# Substitutions in a nanobody against a Naegleria RRM protein

The starting design is a 116-residue nanobody, modelled against an RRM domain-containing protein from Naegleria.

Target sequence: MQNNTSMMKQRLNEEKDKDPEFLKRTICVLELPFVVDEQQVGNFFKKCDGGVKRLEIIRSGALVFSAAFVEFNKQKGKKKAIELSEKVGQEYDVIILSSEDFLEDKIPTRKEASKSAGSKNTTGGPCKNQ

Starting nanobody: QVQLVESGGGLVQPGGRLRLSCAASGFTRPVNDTQWYRQSPGTERELVAAILTGWGIIDYGDSVKGRFTISRDNAKTTVYLEMNSLKPEDTATYYCSALQGGRAYWGRGTQVTVSS

Numbering runs sequentially along each chain, without an antibody scheme. Nothing here has been measured: all structures and effects on binding are computed predictions.

The nanobody's CDR2 lies across a largely hydrophobic patch. Its Ala50 and Leu52 meet target Val35, and Leu52 also reaches Pro33. Binder Trp55 rests on target Leu32, Val36 and Phe44, and binder Ile57 on Val36 and Gln40.

In CDR3, Leu99 contacts target Pro33, Val64 and Phe65, while the Gly101 backbone hydrogen-bonds to target Asp93. Framework residues Tyr37 and Trp106 lean on target Val64, and Tyr37 hydrogen-bonds to the target's Leu63 backbone.

Each variant is built on, and compared with, the best design so far. All substitutions are in the binder.

## Leu99Tyr

If this variant were made, would it lose grip on the target?

Result: Yes, its predicted grip loosens greatly. Leucine fits against target Pro33, Val64 and Phe65, whereas tyrosine yields no reliable pose. The larger ring may overfill this space.

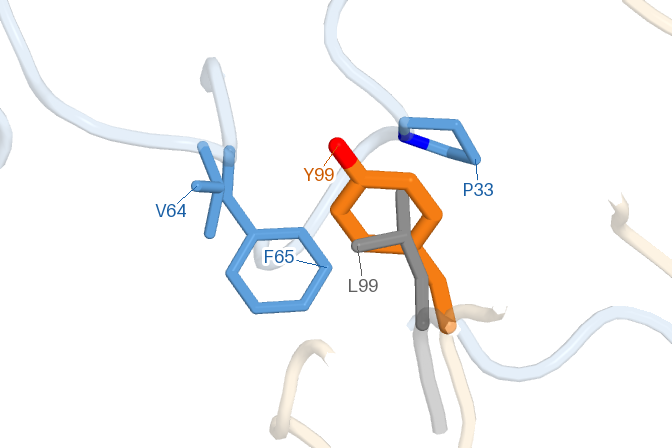
Leu99Tyr beside target Pro33, Val64 and Phe65, with the old side chain gray, the new one orange and target residues blue. These views use one predicted model apiece and draw its polar contacts as dashes; a bond that most other predictions lack is treated as absent in the text.

## Gly101Ser

Is Gly101Ser deleterious to binding?

Result: No, it is predicted to be neutral. The hydrogen bond to target Asp93 comes from the backbone, so serine keeps it. Binder Ala104 gains contact with target Val64, to no evident benefit. Glycine stays.

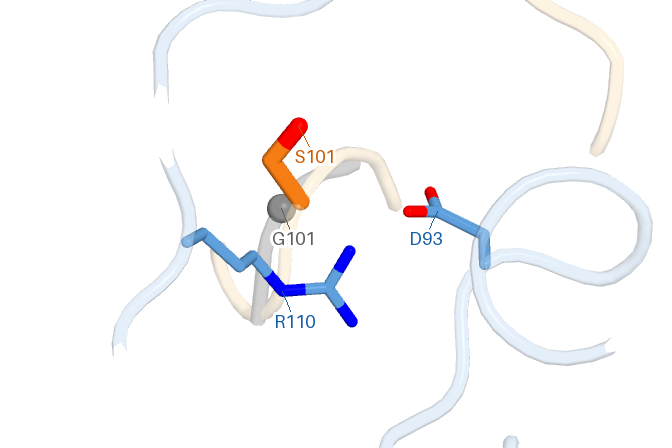
Gly101Ser with target Asp93 and Arg110.

## Leu52Gln/Gly54Pro

True or false: this pair strengthens binding.

Result: False; predicted binding is much weaker. In CDR2, Leu52 covers target Pro33 and Val35, and Gly54 grazes target Tyr92 and Asn121. The variant has no dependable pose. Polar glutamine may suit the patch poorly, or proline may distort the loop.

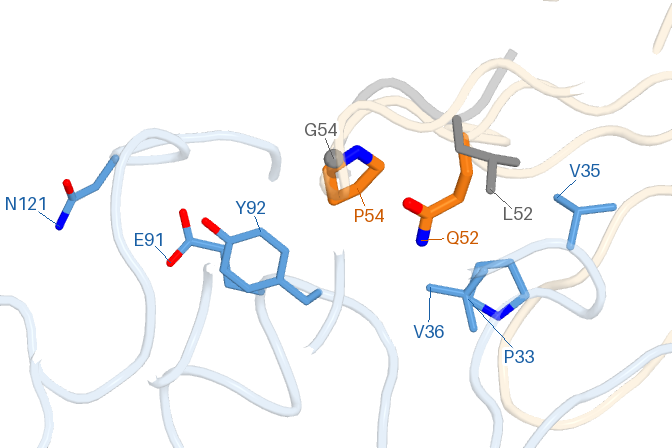
Leu52Gln/Gly54Pro near target Pro33, Val35 and Tyr92.

## Leu52Trp/Thr53Ser/Ile57Val

Would these CDR2 substitutions cost the nanobody its grip?

Result: Yes, the modelled grip is far looser, and no convincing pose emerges. Tryptophan could crowd target Pro33 and Val35, while valine has less reach toward Val36 and Gln40. Thr53 has no stable target contact to lose. The effects cannot be separated.

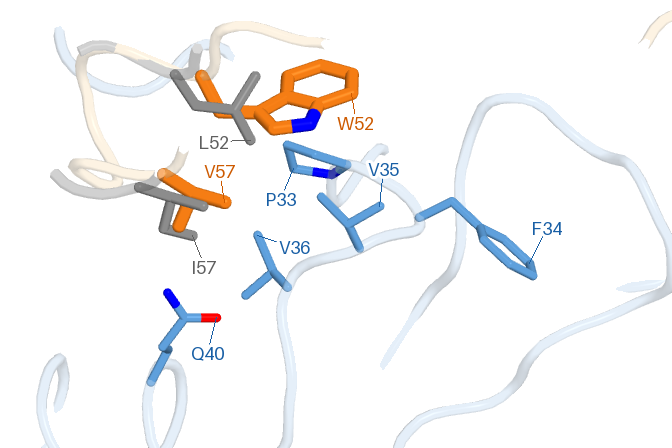
Leu52Trp and Ile57Val near target Pro33, Val35, Val36 and Gln40.

## Gly54Asn

Does Gly54Asn harm binding?

Result: No; it is predicted to be advantageous. Where glycine only brushes the target, asparagine rests against Tyr92 and hydrogen-bonds to the Glu91 backbone. Its amide probably supplies a donor that glycine lacks. This becomes the best design so far.

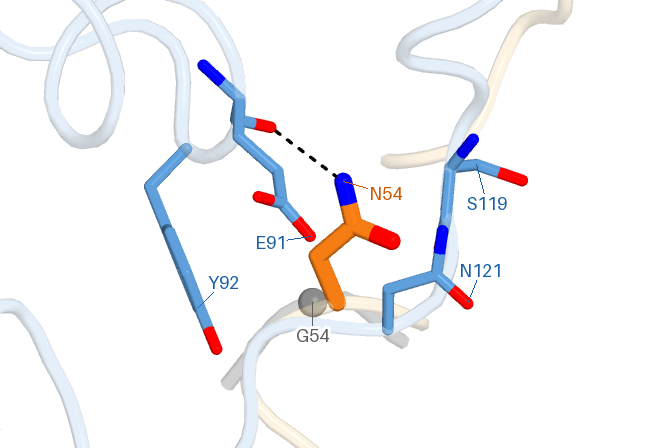
Gly54Asn with target Glu91 and Tyr92.

## Asn54Asp

True or false: Asn54Asp improves binding.

Result: False; computed binding gets weaker. Aspartate contacts target Tyr92 and Lys120, and binder Trp55 picks up Pro33, but the bond to the Glu91 backbone disappears. A carboxylate cannot donate a hydrogen bond and may also be repelled by Glu91. Asparagine stays.

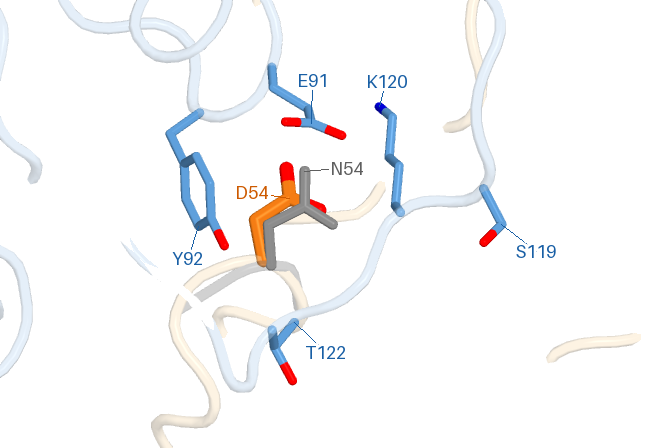
Asn54Asp with target Glu91, Tyr92 and Lys120.

## Asn32Ser/Ala104Arg

Would this variant hold the target less firmly?

Result: Yes, far less firmly in the prediction. Ser32 in CDR1 skims target Glu91, where asparagine has no lasting contact. Arg104 in CDR3 only brushes target Val64, much as alanine does. Elsewhere, binder Arg29 bonds to the target's Gln90 backbone, but Leu99 loses Pro33 and Val64. That lost packing may explain the decline, though either substitution could cause it.

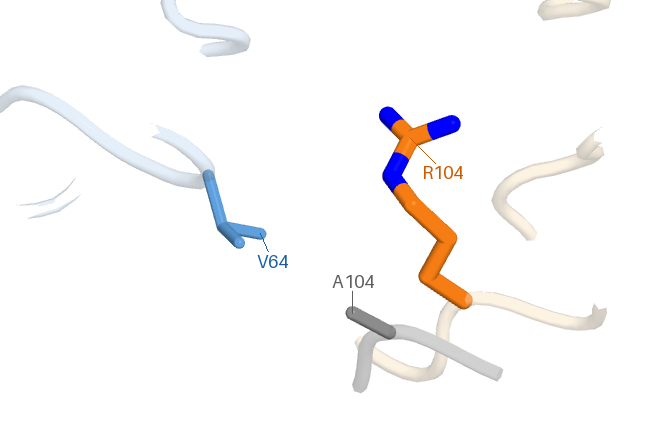
Ala104Arg beside target Val64.

## Leu52Phe

Is Leu52Phe detrimental to binding?

Result: Yes, it is predicted to be deleterious. Phenylalanine still covers target Pro33 and Val35, and binder Trp55 gains Pro33, but binder Ala50 loses Val35. The ring may push its neighbour off the surface, suggesting that shape matters here alongside hydrophobicity.

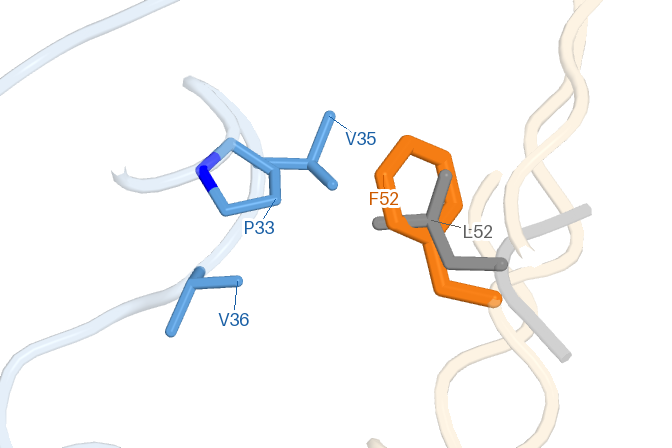
Leu52Phe with target Pro33, Val35 and Val36.

## Gly101Arg

True or false: Gly101Arg strengthens binding.

Result: False; modelled binding is essentially unchanged. The glycine backbone now bonds to both target Asp93 and Arg110. Arginine keeps the first bond, trades the second for packing on Arg110, and adds one to the target's Lys111 backbone. These changes seem to cancel, and glycine stays.

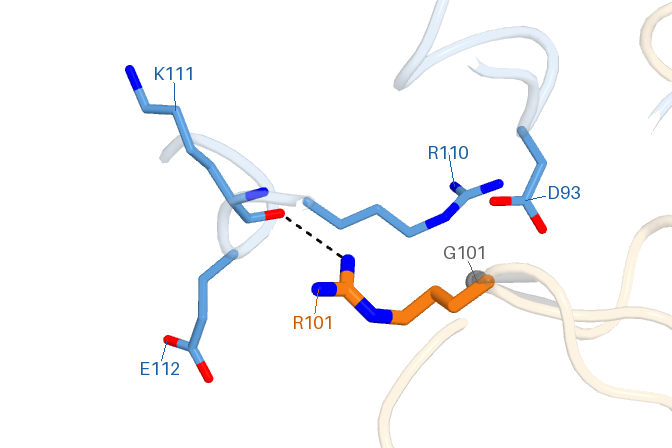
Gly101Arg with target Asp93, Arg110 and Lys111.

## Asp33Ile/Trp55Tyr

If this variant were made, would its grip slacken?

Result: No, its grip is expected to tighten. Ile33 in CDR1 only grazes target Pro33, as aspartate does, but removes a charge beside a nonpolar patch. Tyr55 keeps target Val36, Phe44 and Tyr92, exchanges Leu32 for Pro33, and hydrogen-bonds to the Tyr92 backbone. Binder Asn54 stops packing on Tyr92. Either substitution could supply the gain, and both are carried forward.

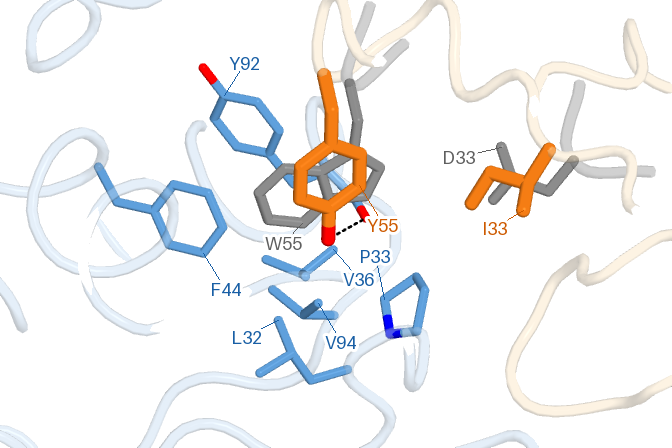
Asp33Ile/Trp55Tyr with target Pro33, Val36, Phe44 and Tyr92.

## Leu52Phe/Gly101Asp

Is this combination deleterious to binding?

Result: Yes, severely so in the prediction, with no trustworthy pose. Phe52, over target Pro33 and Val35, is already unfavorable alone. Asp101 may add repulsion from target Asp93, although its own effect is not isolated.

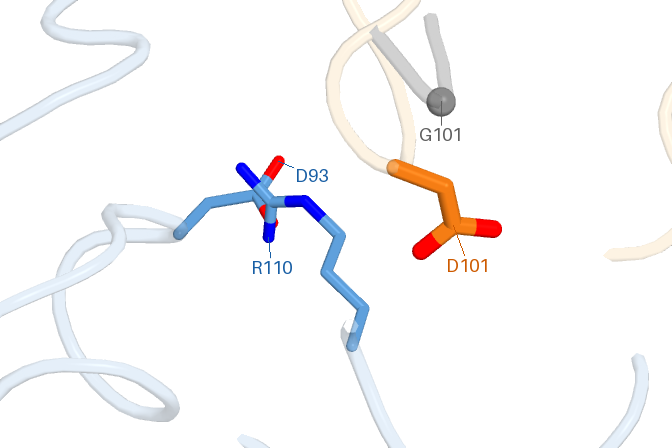
Gly101Asp near target Asp93 and Arg110.

## Ala50Gly/Tyr55Phe/Ala104Gly

True or false: these substitutions enhance binding.

Result: False; predicted binding falls sharply and the pose becomes uncertain. The glycines remove one methyl group touching target Val35 and another skimming Val64 and Phe65, and may loosen the backbone. Phe55 lacks the hydroxyl that probably bonds to the target's Tyr92 backbone. Any of these could contribute.

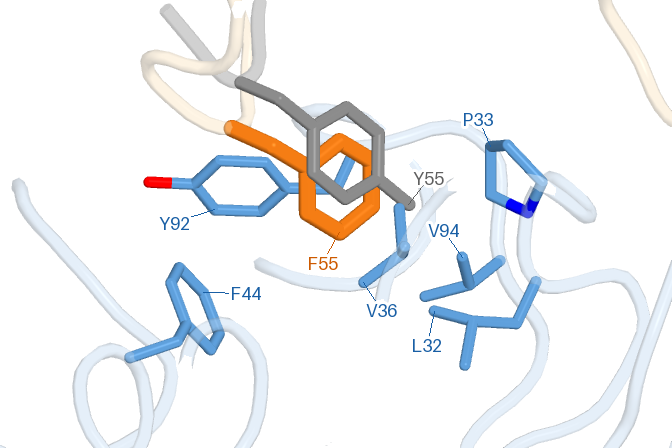
Tyr55Phe near target Val36, Phe44 and Tyr92.

## Asn54Gly/Tyr55Trp/Leu99Ile

Would this variant lose grip on the target?

Result: Yes, its computed grip loosens greatly. Gly54 forfeits the bond to target Glu91, a likely cost given the earlier benefit of asparagine. Ile99 keeps target Val64 and Phe65, but both it and Trp55 lose Pro33. Tryptophan regains Leu32 and still bonds to the Tyr92 backbone, so that bond is not unique to tyrosine. Binder Ile57 gains target Val36.

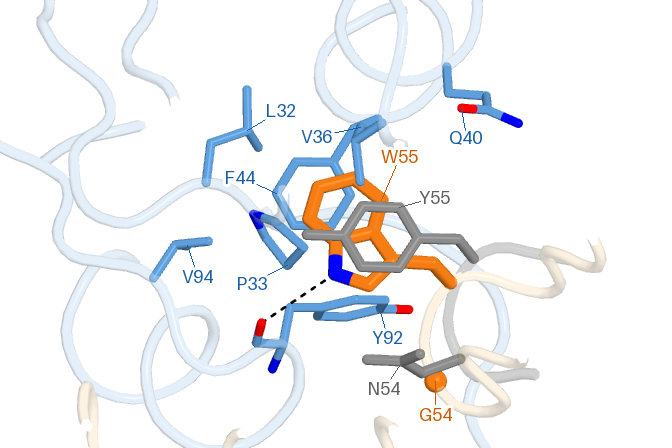
Asn54Gly and Tyr55Trp with target Leu32, Pro33, Phe44 and Tyr92.

## Asn32Gly/Ile33Phe/Tyr55Trp

Do these substitutions impair binding?

Result: Yes, they are predicted to be deleterious. Binder position 32 still has no steady contact. Phe33 settles onto target Pro33, Tyr92 and Asp93, while Trp55 again trades Pro33 for Leu32. Binder Asn54 and Ile57 gain target Tyr92 and Val36, respectively. The interface looks richer, so the contacts do not explain the decline.

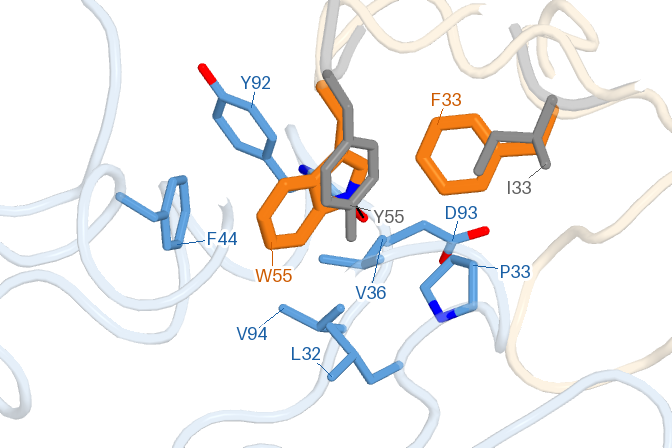
Ile33Phe and Tyr55Trp with target Leu32, Pro33, Tyr92 and Asp93.

## Asn54Ser/Tyr55His

True or false: this pair strengthens binding.

Result: False; modelled binding is far weaker, and the nanobody cannot be placed reliably. Serine may be too short to reach the target's Glu91 backbone. Histidine, smaller and more polar than tyrosine, may cover target Val36, Phe44 and Tyr92 poorly. Neither is tested alone.

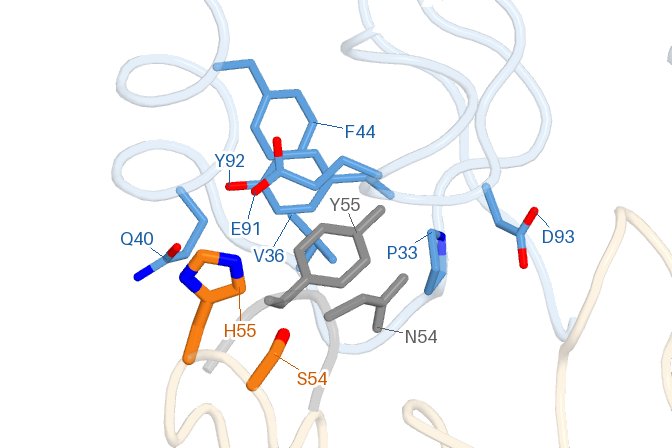
Asn54Ser/Tyr55His near target Val36, Phe44, Glu91 and Tyr92.

## Gln35Ile/Asp59Ile/Leu99Ile

If this variant were made, would its hold weaken?

Result: No, its predicted hold tightens. In CDR2, Ile59 packs against target Val35, which aspartate scarcely reaches. In CDR1, Ile35 loses glutamine's faint contact with that valine. Ile99 keeps target Pro33 and Phe65 but releases Val64. The pose shifts: binder Ala50 leaves target Val35, and binder Leu52 and Tyr55 leave Pro33. Nonpolar surroundings plausibly suit Val35 better, but no substitution can be credited alone. All three are kept.

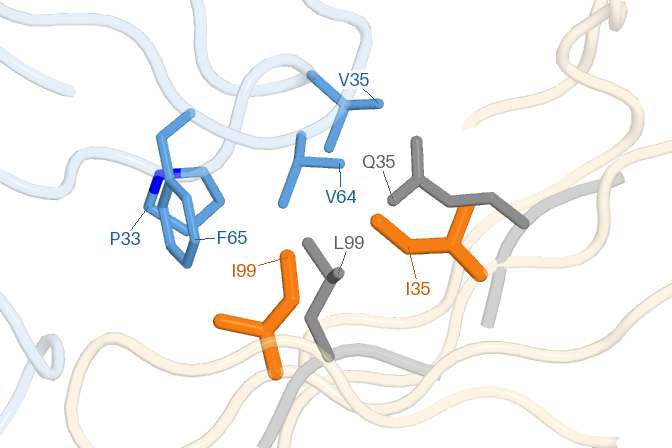
Gln35Ile and Leu99Ile with target Pro33, Val35, Val64 and Phe65.

## The final design

The best design overall carries Asp33Ile/Gln35Ile/Gly54Asn/Trp55Tyr/Asp59Ile/Leu99Ile. It is predicted to bind far better than the starting nanobody, with a confidently modelled interface.

Final nanobody: QVQLVESGGGLVQPGGRLRLSCAASGFTRPVNITIWYRQSPGTERELVAAILTNYGIIIYGDSVKGRFTISRDNAKTTVYLEMNSLKPEDTATYYCSAIQGGRAYWGRGTQVTVSS

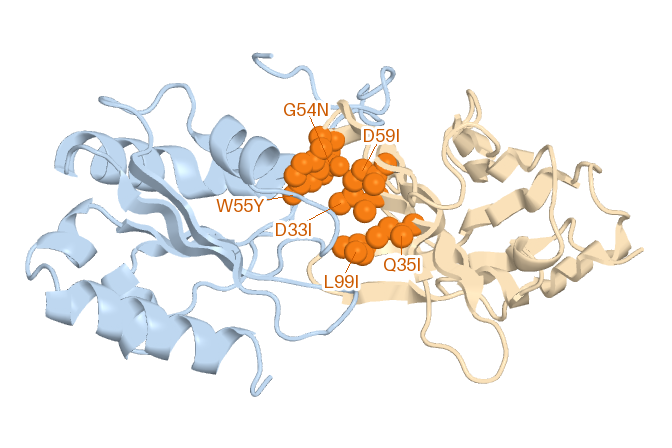
The final complex, with the target pale blue, the binder pale orange and side chains that differ from the start as orange spheres.

## What this target wants from a binder

The predictions favor aliphatic side chains over the target's hydrophobic loops. Binder Leu47, Leu52 and Ile59 surround target Val35, and binder Ile99 covers Pro33 and Phe65. Nearby, binder Ile57 meets the helical Gln40.

At binder position 55 they favor a large aromatic that can also donate a hydrogen bond. Tyrosine spans target Val36, Phe44 and Tyr92 and bonds to the Tyr92 backbone, although its advantage over tryptophan is never isolated.

Other hydrogen bonds frame this core. Binder Asn54, the one substitution predicted to help on its own, reaches the target's Glu91 backbone, and binder Tyr37 reaches the Leu63 backbone. Position 101 meets target Asp93 and Arg110 through its own backbone, and serine or arginine offers no advantage there over glycine.

The predictions argue against phenylalanine at 52, tyrosine at 99 and aspartate at 54. With less certainty, they discourage small or polar replacements in the CDR2 core, aspartate at 101 and arginine at 104. They reward fit and well-placed hydrogen bonds more consistently than added bulk or extra contacts.